The starting design was an antibody Fv that sat against a helix, a loop and a strand near the C-terminus of TusD, a sulfurtransferase from Gammaproteobacteria.

Target sequence: MKLRYCLLVTGPAYGTQQASAAYQFALALLAAGHQLDSIFFYREGVLNGNQLSAPASDEFDLVRAWQRLAVDNQVALNVCVAAALRRGVIDGDEARNQGGEFANLQSGFALTGLGSLAEASLTCDRLVQF

Starting design: VH: QVQLQESGPGLVKPSETLSLTCTVSGFSVIGNRLHWVRQAPGKGLEWLGVIWDDIIHYYNTPFTSRLTISVDTSKNQFSLKLSSVTAADTAVYYCARAELMALDHWGQGTLVTVSS VL: EIVLTQSPDFQSVTPKEKVTITCRASQSVDEYLHWYQQKPDQSPKLLIKHASYLESGIPSRFSGSGSGTDFTLTINSLEAEDAATYYCQQTLSNLWTFGQGTKLEIK

Predicted complex (target, then binder):
């Protein structure tokens, strides 16, 4: 049976295995023929959308890997707006509101509210937390 | 082994708050979609709402102003509070877990009677 | 709100007969339609998920079919233990709803 998945990612891109485990899980479920509708980044997980985060030169660039996965598989990358702002991850609109010129949200990610996660919890066959 | 069990007072007076607890074992209240469903005597099943972690709460339209579903992670429990009850709220109350959008495990149910 | 209407409301049945219960949705629910069995004084038990997928541990005499608005639960050779009330449920919309129920009794 083909299933609809949504992932919740609460760990940052680097320094723990939570986000990398979620990425490997996403690849595996897609390879198994399942559908991945969205990934919701919450708490420290919002840091996966920070384009200013840099791995070491020989480390996996998870921030870019998320963007590529989303483009290739039409996966929504939803970042909790409140958690992102609290941790300094902002889009162009928020940069202007703060009087700055500079947004650091990685292309392919969108700031959204918990409404996106609530919808996923009611519409996806499986919701998996990392 | 997955189990859910409802507990709480069987008698509640009109206008007061109905309060129930579901104790779960074999899985965590964190990371699972947990539901309340009720059934008035001789009637069908009525979905009340869902909680996912302490993040997402969603309630059936008639209950949005009166219903609260919450979780206690330290006790591996989730609970229901229904305020301003009337005789129409007399029912067997079930807690249940959803898997693949279907309610695959249910508690035994507990009858709550609203009477003066 | 998506309304589910079951037919019949009640049926008296003989063991070993084939029994068919229908569920009609007021709008399409795709395949997000599930079936439950509730015996007297018991909690509901999941039989069929996603219209046609038999839940683990459920006897193979139970089957489900349909998509969109018209769904059927079939019991191919009724056993006495199948006397119960049967409910369909949809989960396509954010507001989950149940059908009114179909009660099967043994003659």
């Amino acid at each position: 049976m083909k299933l609809r998945y949504c992932l919740l990612v609460t760990g940052p891109a680097y320094g723990t295995q939570q986000a990398s485990a979620a990425y490997q899980f996403a690849l595996a479920l897609l390879a198994a023929g399942h559908q991945l509708d969205s990934i919701f980044f919450y708490r420290e997980g919002v840091l996966n959308g920070n384009q200013l985060s840099a791995p070491a030169s020989d480390e996996f660039d998870l921030v870019r890997a998320w963007q590529r996965l989303a483009v290739d598989n039409q996966v929504a990358l939803n970042v909790c707006v409140a958690a992102a702002l609290r941790r300094g991850v902002i889009d162009g609109d928020e940069a202007r509101n703060q009087g700055g010129e500079f947004a650091n949200l990685q292309s392919g990610f969108a700031l959204t509210g918990l409404g996106s996660l609530a919808e996923a919890s009611l519409t996806c066959d499986r919701l998996v937390q990392f | 082994q997955v189990q859910l069990q409802e507990s709480g007072p069987g008698l509640v007076k009109p206008s007061e708050t109905l309060s129930l607890t579901c104790t779960v074992s074999g899985f965590s209240v964190i990371g699972n979609r947990l539901h309340w469903v009720r059934q008035a005597p001789g009637k069908g099943l009525e979905w009340l709402g869902v909680i996912w972690d302490d993040i997402i709460h969603y309630y059936n339209t008639p209950f949005t102003s009166r219903l609260t579903i919450s979780v206690d992670t330290s006790k591996n429990q989730f609970s229901l509070k229904l305020s301003s009850v009337t005789a129409a709220d007399t029912a067997v109350y079930y807690c249940a877990r959803a898997e693949l959008m279907a309610l695959d495990h249910w508690g035994q149910g507990t009858l709550v009677t609203v009477s003066s | 709100e998506i309304v589910l209407t079951q037919s019949p409301d009640f049926q008296s049945v003989t063991p070993k007969e084939k029994v068919t219960i229908t569920c009609r949705a007021s709008q399409s629910v795709d395949e997000y339609l599930h079936w439950y069995q509730q015996k007297p004084d018991q909690s509901p038990k999941l039989l069929i998920k996603h219209a046609s997928y038999l839940e683990s541990g459920i006897p193979s005499r139970f089957s489900g079919s349909g998509s969109g608005t018209d769904f059927t639960l079939t019991i191919n050779s009724l056993e006495a233990e199948d006397a119960a009330t049967y409910y369909c449920q949809q989960t396509l919309s954010n507001l989950w709803t149940f059908g009114q129920g179909t009660k099967l009794e043994i003659k």

Numbering is sequential along each chain; antibody residues are marked VH or VL, and unmarked residues belong to TusD. All structures were modelled, and every effect on binding was judged from the computed interface rather than measured.

VH Trp52, VH Ile55 and VH Ile56 covered a hydrophobic surface formed by Leu8, Tyr42, Leu114, Leu117, Ala118 and Leu127, while VH Tyr58 and VL Asn94 met Leu122 on the helix. VH Arg33, VH Leu100 and VH Met101 gathered around the loop containing Cys124 and Asp125, and VL His50 and VL Tyr53 lay against Met1. This design was the initial reference, and any design that outscored the reference took its place.

The first design combined VH I56L with VL Y32H. The isoleucine had rested on Leu117 and Ala118, whereas the tyrosine only grazed Arg4, Thr123 and Asp125. The pair was predicted to bind more weakly and was dropped. The complex could not be modelled reliably, and neither substitution could be singled out as the cause.

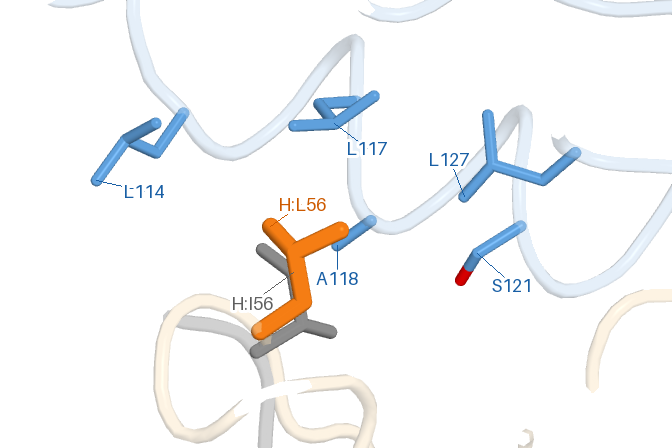
VH I56L near Leu117, Ala118 and Ser121, with the old side chain in gray, the new one in orange and target residues in blue. Here and below, any dashes link polar atoms that lie close in one sampled model; some don't hold up in repeat predictions, and the text doesn't count them.

VH E99D and VL H50L were tried together. The glutamate had formed a salt bridge with Arg126, and the histidine had touched Met1 and hydrogen-bonded to Asp125. This design scored below the reference and gave no dependable pose. A shorter acid may reach Arg126 less easily, and a leucine side chain cannot hydrogen-bond, but the two effects were not separated.

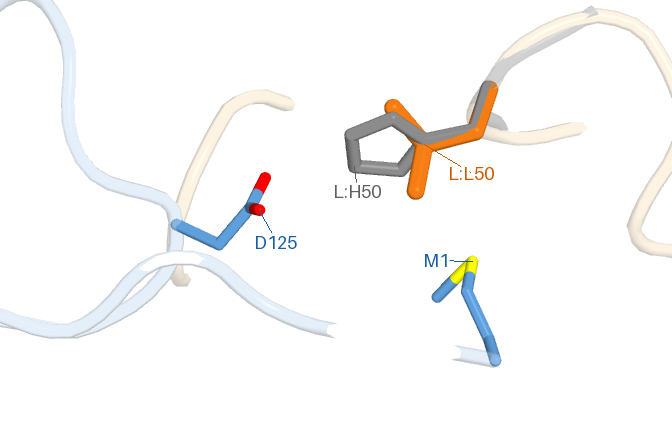
VL H50L beside Met1 and Asp125, with the variant superimposed on the reference pose.

The next design paired VH H57T with VL N94A. The histidine had no persistent contact with TusD, and the asparagine lay against Leu122. The modelled interaction became stronger, and both substitutions were carried forward. VH Thr57 likewise made no lasting contact, and VL Ala94 still met Leu122. A small nonpolar group may suit that leucine better than an amide, although the gain could have come from either change.

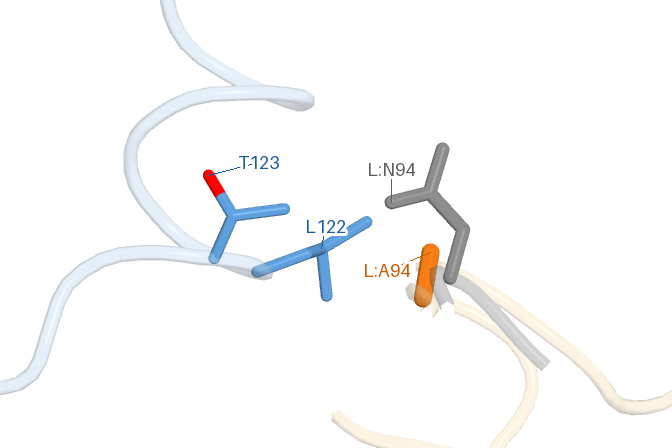
VL N94A beside Leu122 and Thr123.

VH R33F replaced an arginine that hydrogen-bonded to the backbone of Ser121 and Cys124. Predicted binding was about the same, so the reference kept arginine. The phenyl ring lay against Ser121 and Leu127, and contacts with the helix appeared at VH Val50, VH Tyr58 and VL Ala94, while VL Tyr32 let go of Asp125. Added packing seemed roughly to offset the lost hydrogen bonds.

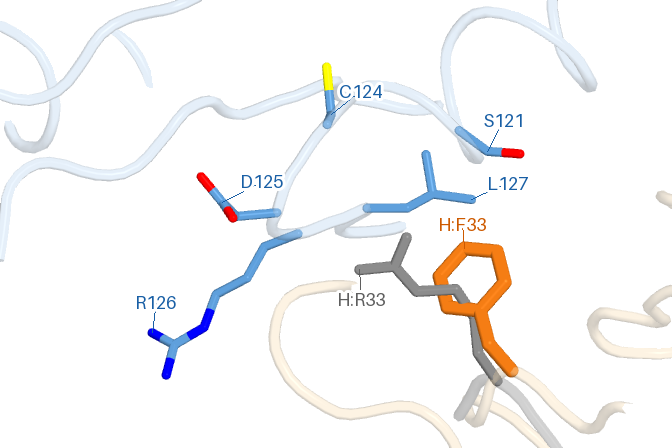
VH R33F among Ser121, Cys124, Asp125 and Leu127.

VH M101F put an aromatic ring where methionine had run along Thr123, Cys124 and Asp125. The design was predicted to bind far worse. No trustworthy pose emerged, so it could only be inferred that a broad, rigid ring fitted this polar stretch less well than a flexible chain.

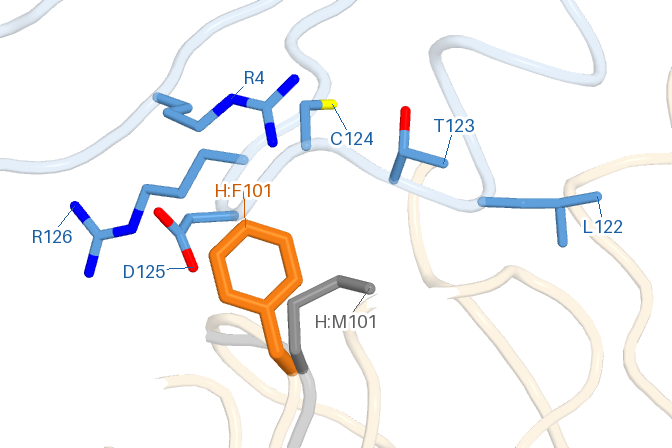
VH M101F near Arg4, Thr123, Cys124 and Asp125, with the variant overlaid on the reference pose.

In VL W96R, the residue replaced was a tryptophan that only brushed Leu122. The modelled interaction grew much stronger, and this design became the reference. The arginine donated a hydrogen bond to the backbone of Leu122. VH Val50 and VH Ile56 also closed on that leucine, the latter leaving Leu117, and VL Tyr32 met Arg4. Carbonyls at the end of a helix often lack partners and favor positive groups, which may explain the gain.

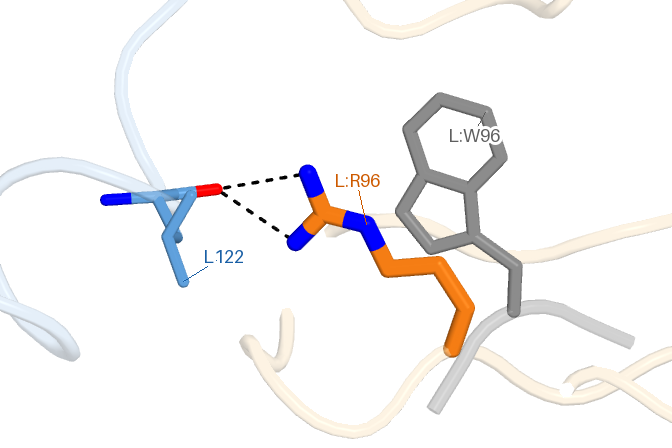
VL W96R beside Leu122.

VH R33N shortened a side chain that now touched Leu122 and bonded to the backbone of Ser121, Cys124 and Asp125. The result scored far below the reference. Asparagine made only glancing contact with Ser121, which VH Trp52 now met, and VH Ile56 lost Leu122. The small amide apparently gave up the arginine's hydrogen bonds while offering little packing in return.

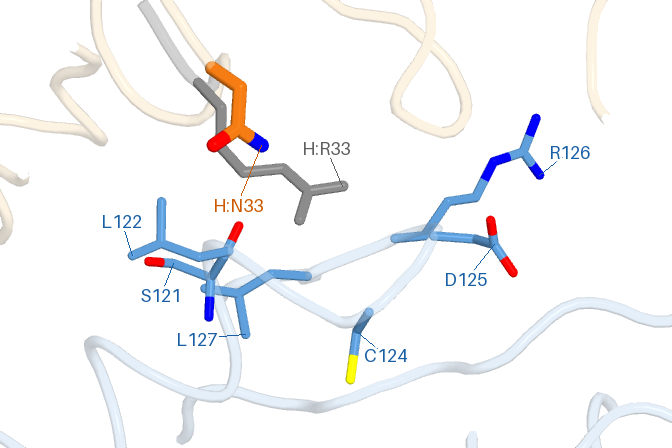
VH R33N near Ser121, Leu122, Cys124 and Asp125.

VL L92V trimmed a leucine that skimmed Arg4 and Thr123. It was predicted to be harmless, but brought no advantage and was not retained. Valine kept a faint contact with Thr123, and VH Ile56 regained Leu117. This position was probably too peripheral for a conservative change to matter.

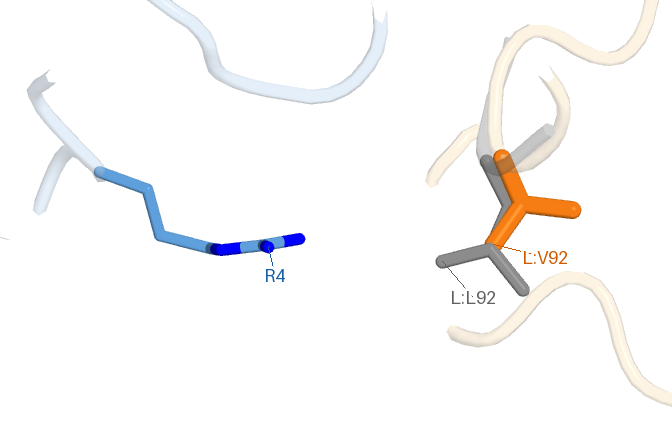
VL L92V near Arg4.

VH R33F was then made in the reference containing VL Arg96, again removing the bonds from VH Arg33 to the backbone of Ser121, Cys124 and Asp125. The design was predicted to bind more tightly and was adopted. The ring nestled among Ser121, Leu122 and Leu127, VH Tyr58 gained a hydrogen bond to Glu119, and VL Arg96 packed against Leu122. Meanwhile, VH Ile56 left Leu122, and VL Tyr32 lost its packing with Arg4 and its bond to Asp125.

Only VL W96R distinguished this background from the one in which phenylalanine had been neutral. With VL Arg96 holding the target backbone, VH position 33 may have been freed for a hydrophobic role.

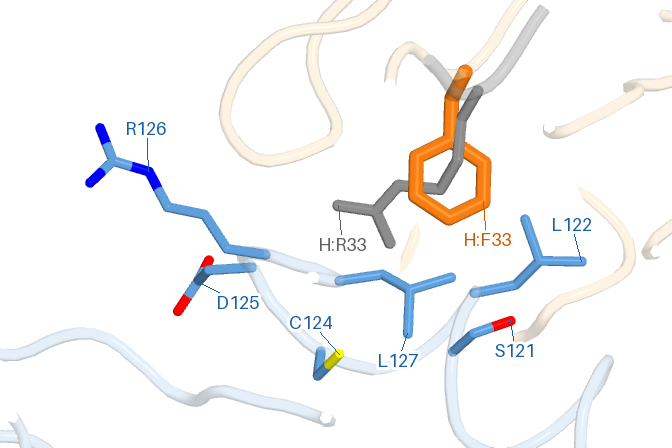
VH R33F among Ser121, Leu122, Asp125 and Leu127.

VL Y32W/A94H enlarged a tyrosine that hydrogen-bonded to Arg4 and an alanine that sat against Glu119 and Leu122. Together they were predicted to be very harmful. Tryptophan lay on Arg4 and Asp125 without the hydrogen bond, and histidine kept the alanine's partners, but VH Tyr58 lost its hold on Glu119. Crowding beside the helix and the missing polar bonds were both plausible causes, and neither substitution was tested alone.

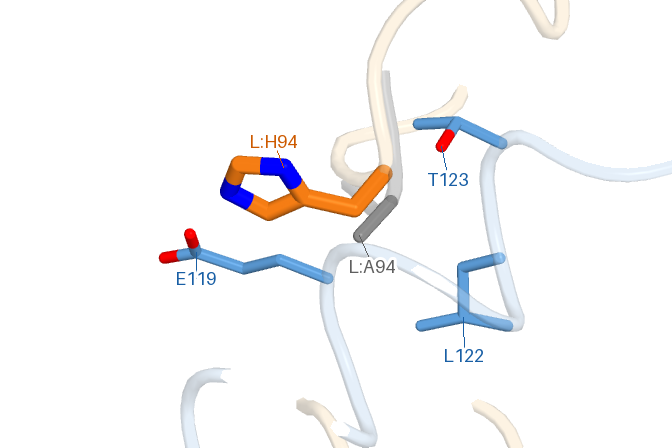
VL A94H near Glu119, Leu122 and Thr123.

VH M101E introduced a negative charge in place of the methionine lining Thr123, Cys124 and Asp125. The modelled interaction weakened sharply. Glutamate formed a salt bridge with Arg4 and still touched Cys124, but it also lay close to the carboxylate of Asp125. That repulsion, with reduced packing along the loop, probably outweighed the new ion pair.

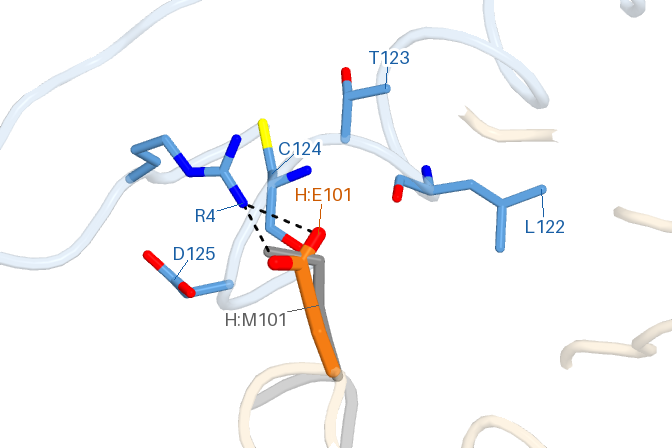
VH M101E near Arg4, Cys124 and Asp125.

VH M101K placed a positive charge at the same site along Thr123 to Asp125. It scored level with the reference, and methionine stayed. Lysine packed against Thr123 and Cys124 and bonded to the Thr123 backbone, but made no salt bridge with Asp125, which exchanged its hydrogen bond with VL His50 for one with VL Tyr32. Gains and losses appeared to cancel.

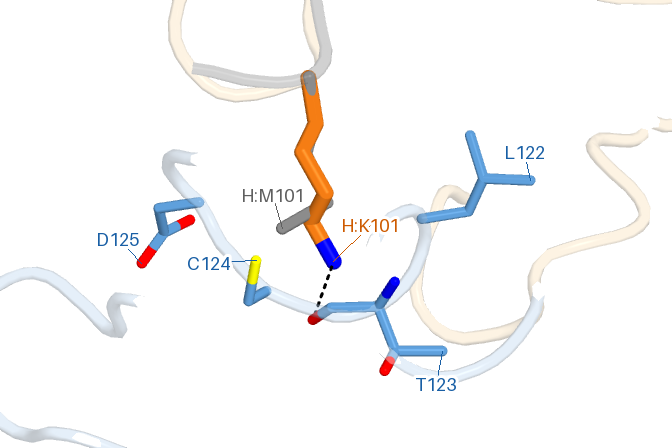
VH M101K alongside Thr123, Cys124 and Asp125.

VL Y53V removed an aromatic ring that leaned on Met1. Predicted binding hardly changed, and the tyrosine was kept. Valine reached Met1 as well, suggesting that a modest nonpolar surface was sufficient there.

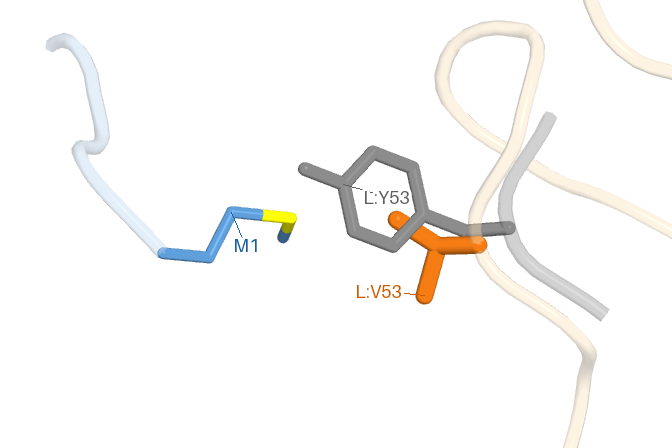
VL Y53V beside Met1.

VH I56H exchanged the isoleucine on Leu117 and Ala118 for a polar ring. This design was predicted to bind much more weakly. Histidine found no stable partner, VH Trp52 shifted from Leu8 and Leu127 toward Ala118, Ser121 and Leu122, and VH Phe33 also lost Leu127. The isoleucine thus seemed to help seat the neighboring aromatic rings on the hydrophobic surface.

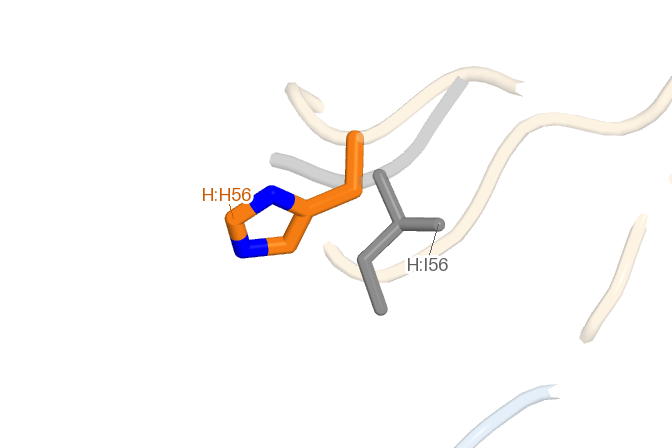
VH I56H, with the reference antibody superimposed on the new pose and no target residue near enough to be drawn.

VH M101R put a guanidinium group on the side chain facing Thr123, Cys124 and Asp125. The substitution was predicted to be helpful and was kept. Arginine preserved the methionine's packing, hydrogen-bonded to the backbone of Thr123 and Cys124, and formed a salt bridge with Asp125. These gains apparently outweighed the nearby positive charge of Arg4 and the loss of the bond between VL His50 and Asp125. Since lysine had been neutral, the benefit probably depended on arginine's reach and its several hydrogen-bond donors as well as its charge.

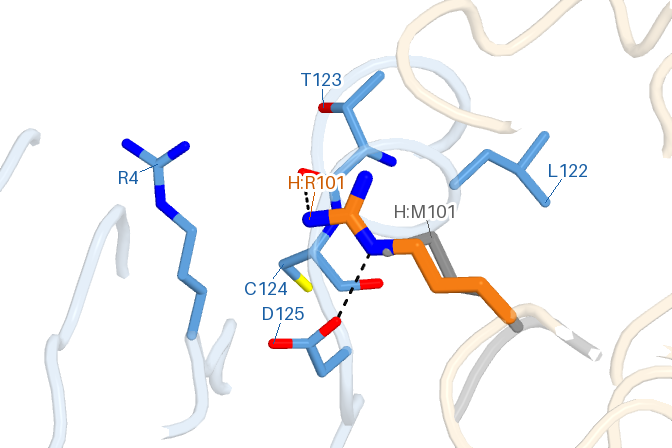
VH M101R near Arg4, Thr123, Cys124 and Asp125.

The best design of the series carried VH R33F/H57T/M101R and VL N94A/W96R. Its interface was modelled with confidence, and it was predicted to bind far better than the starting design.

Final design: VH: QVQLQESGPGLVKPSETLSLTCTVSGFSVIGNFLHWVRQAPGKGLEWLGVIWDDIITYYNTPFTSRLTISVDTSKNQFSLKLSSVTAADTAVYYCARAELRALDHWGQGTLVTVSS VL: EIVLTQSPDFQSVTPKEKVTITCRASQSVDEYLHWYQQKPDQSPKLLIKHASYLESGIPSRFSGSGSGTDFTLTINSLEAEDAATYYCQQTLSALRTFGQGTKLEIK

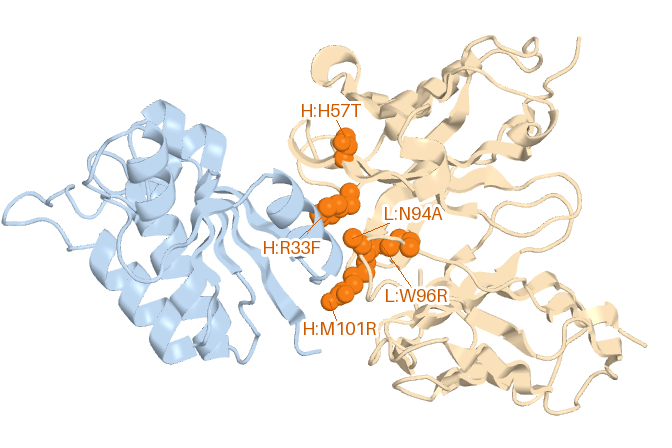
The whole final complex, with TusD in pale blue, the antibody in pale orange and the side chains that differ from the start as orange spheres.

Overall, the predictions favored a binder that covered the hydrophobic surface of TusD and offered hydrogen-bond donors to the backbone where its helix ended. VH Trp52 and VH Phe33 supplied aromatic packing around Leu127, VH Ile56 rested on Leu117 and Ala118, and VH Ile55 and VH Leu100 added nonpolar contacts with the strands. Arginine was preferred at VL 96, for the Leu122 backbone, and at VH 101, for Thr123 through Asp125. Phenylalanine outscored arginine at VH 33 only once VL Arg96 was present. VH Tyr58 and a small residue at VL 94 completed the contact with Glu119 and Leu122, although the evidence for alanine came only from paired substitutions.

Valine was tolerated at VL 53 and VL 92. The predictions disfavored a short polar residue at VH 33, histidine at VH 56, an acid or a phenyl ring at VH 101, and the joint enlargement of VL 32 and VL 94.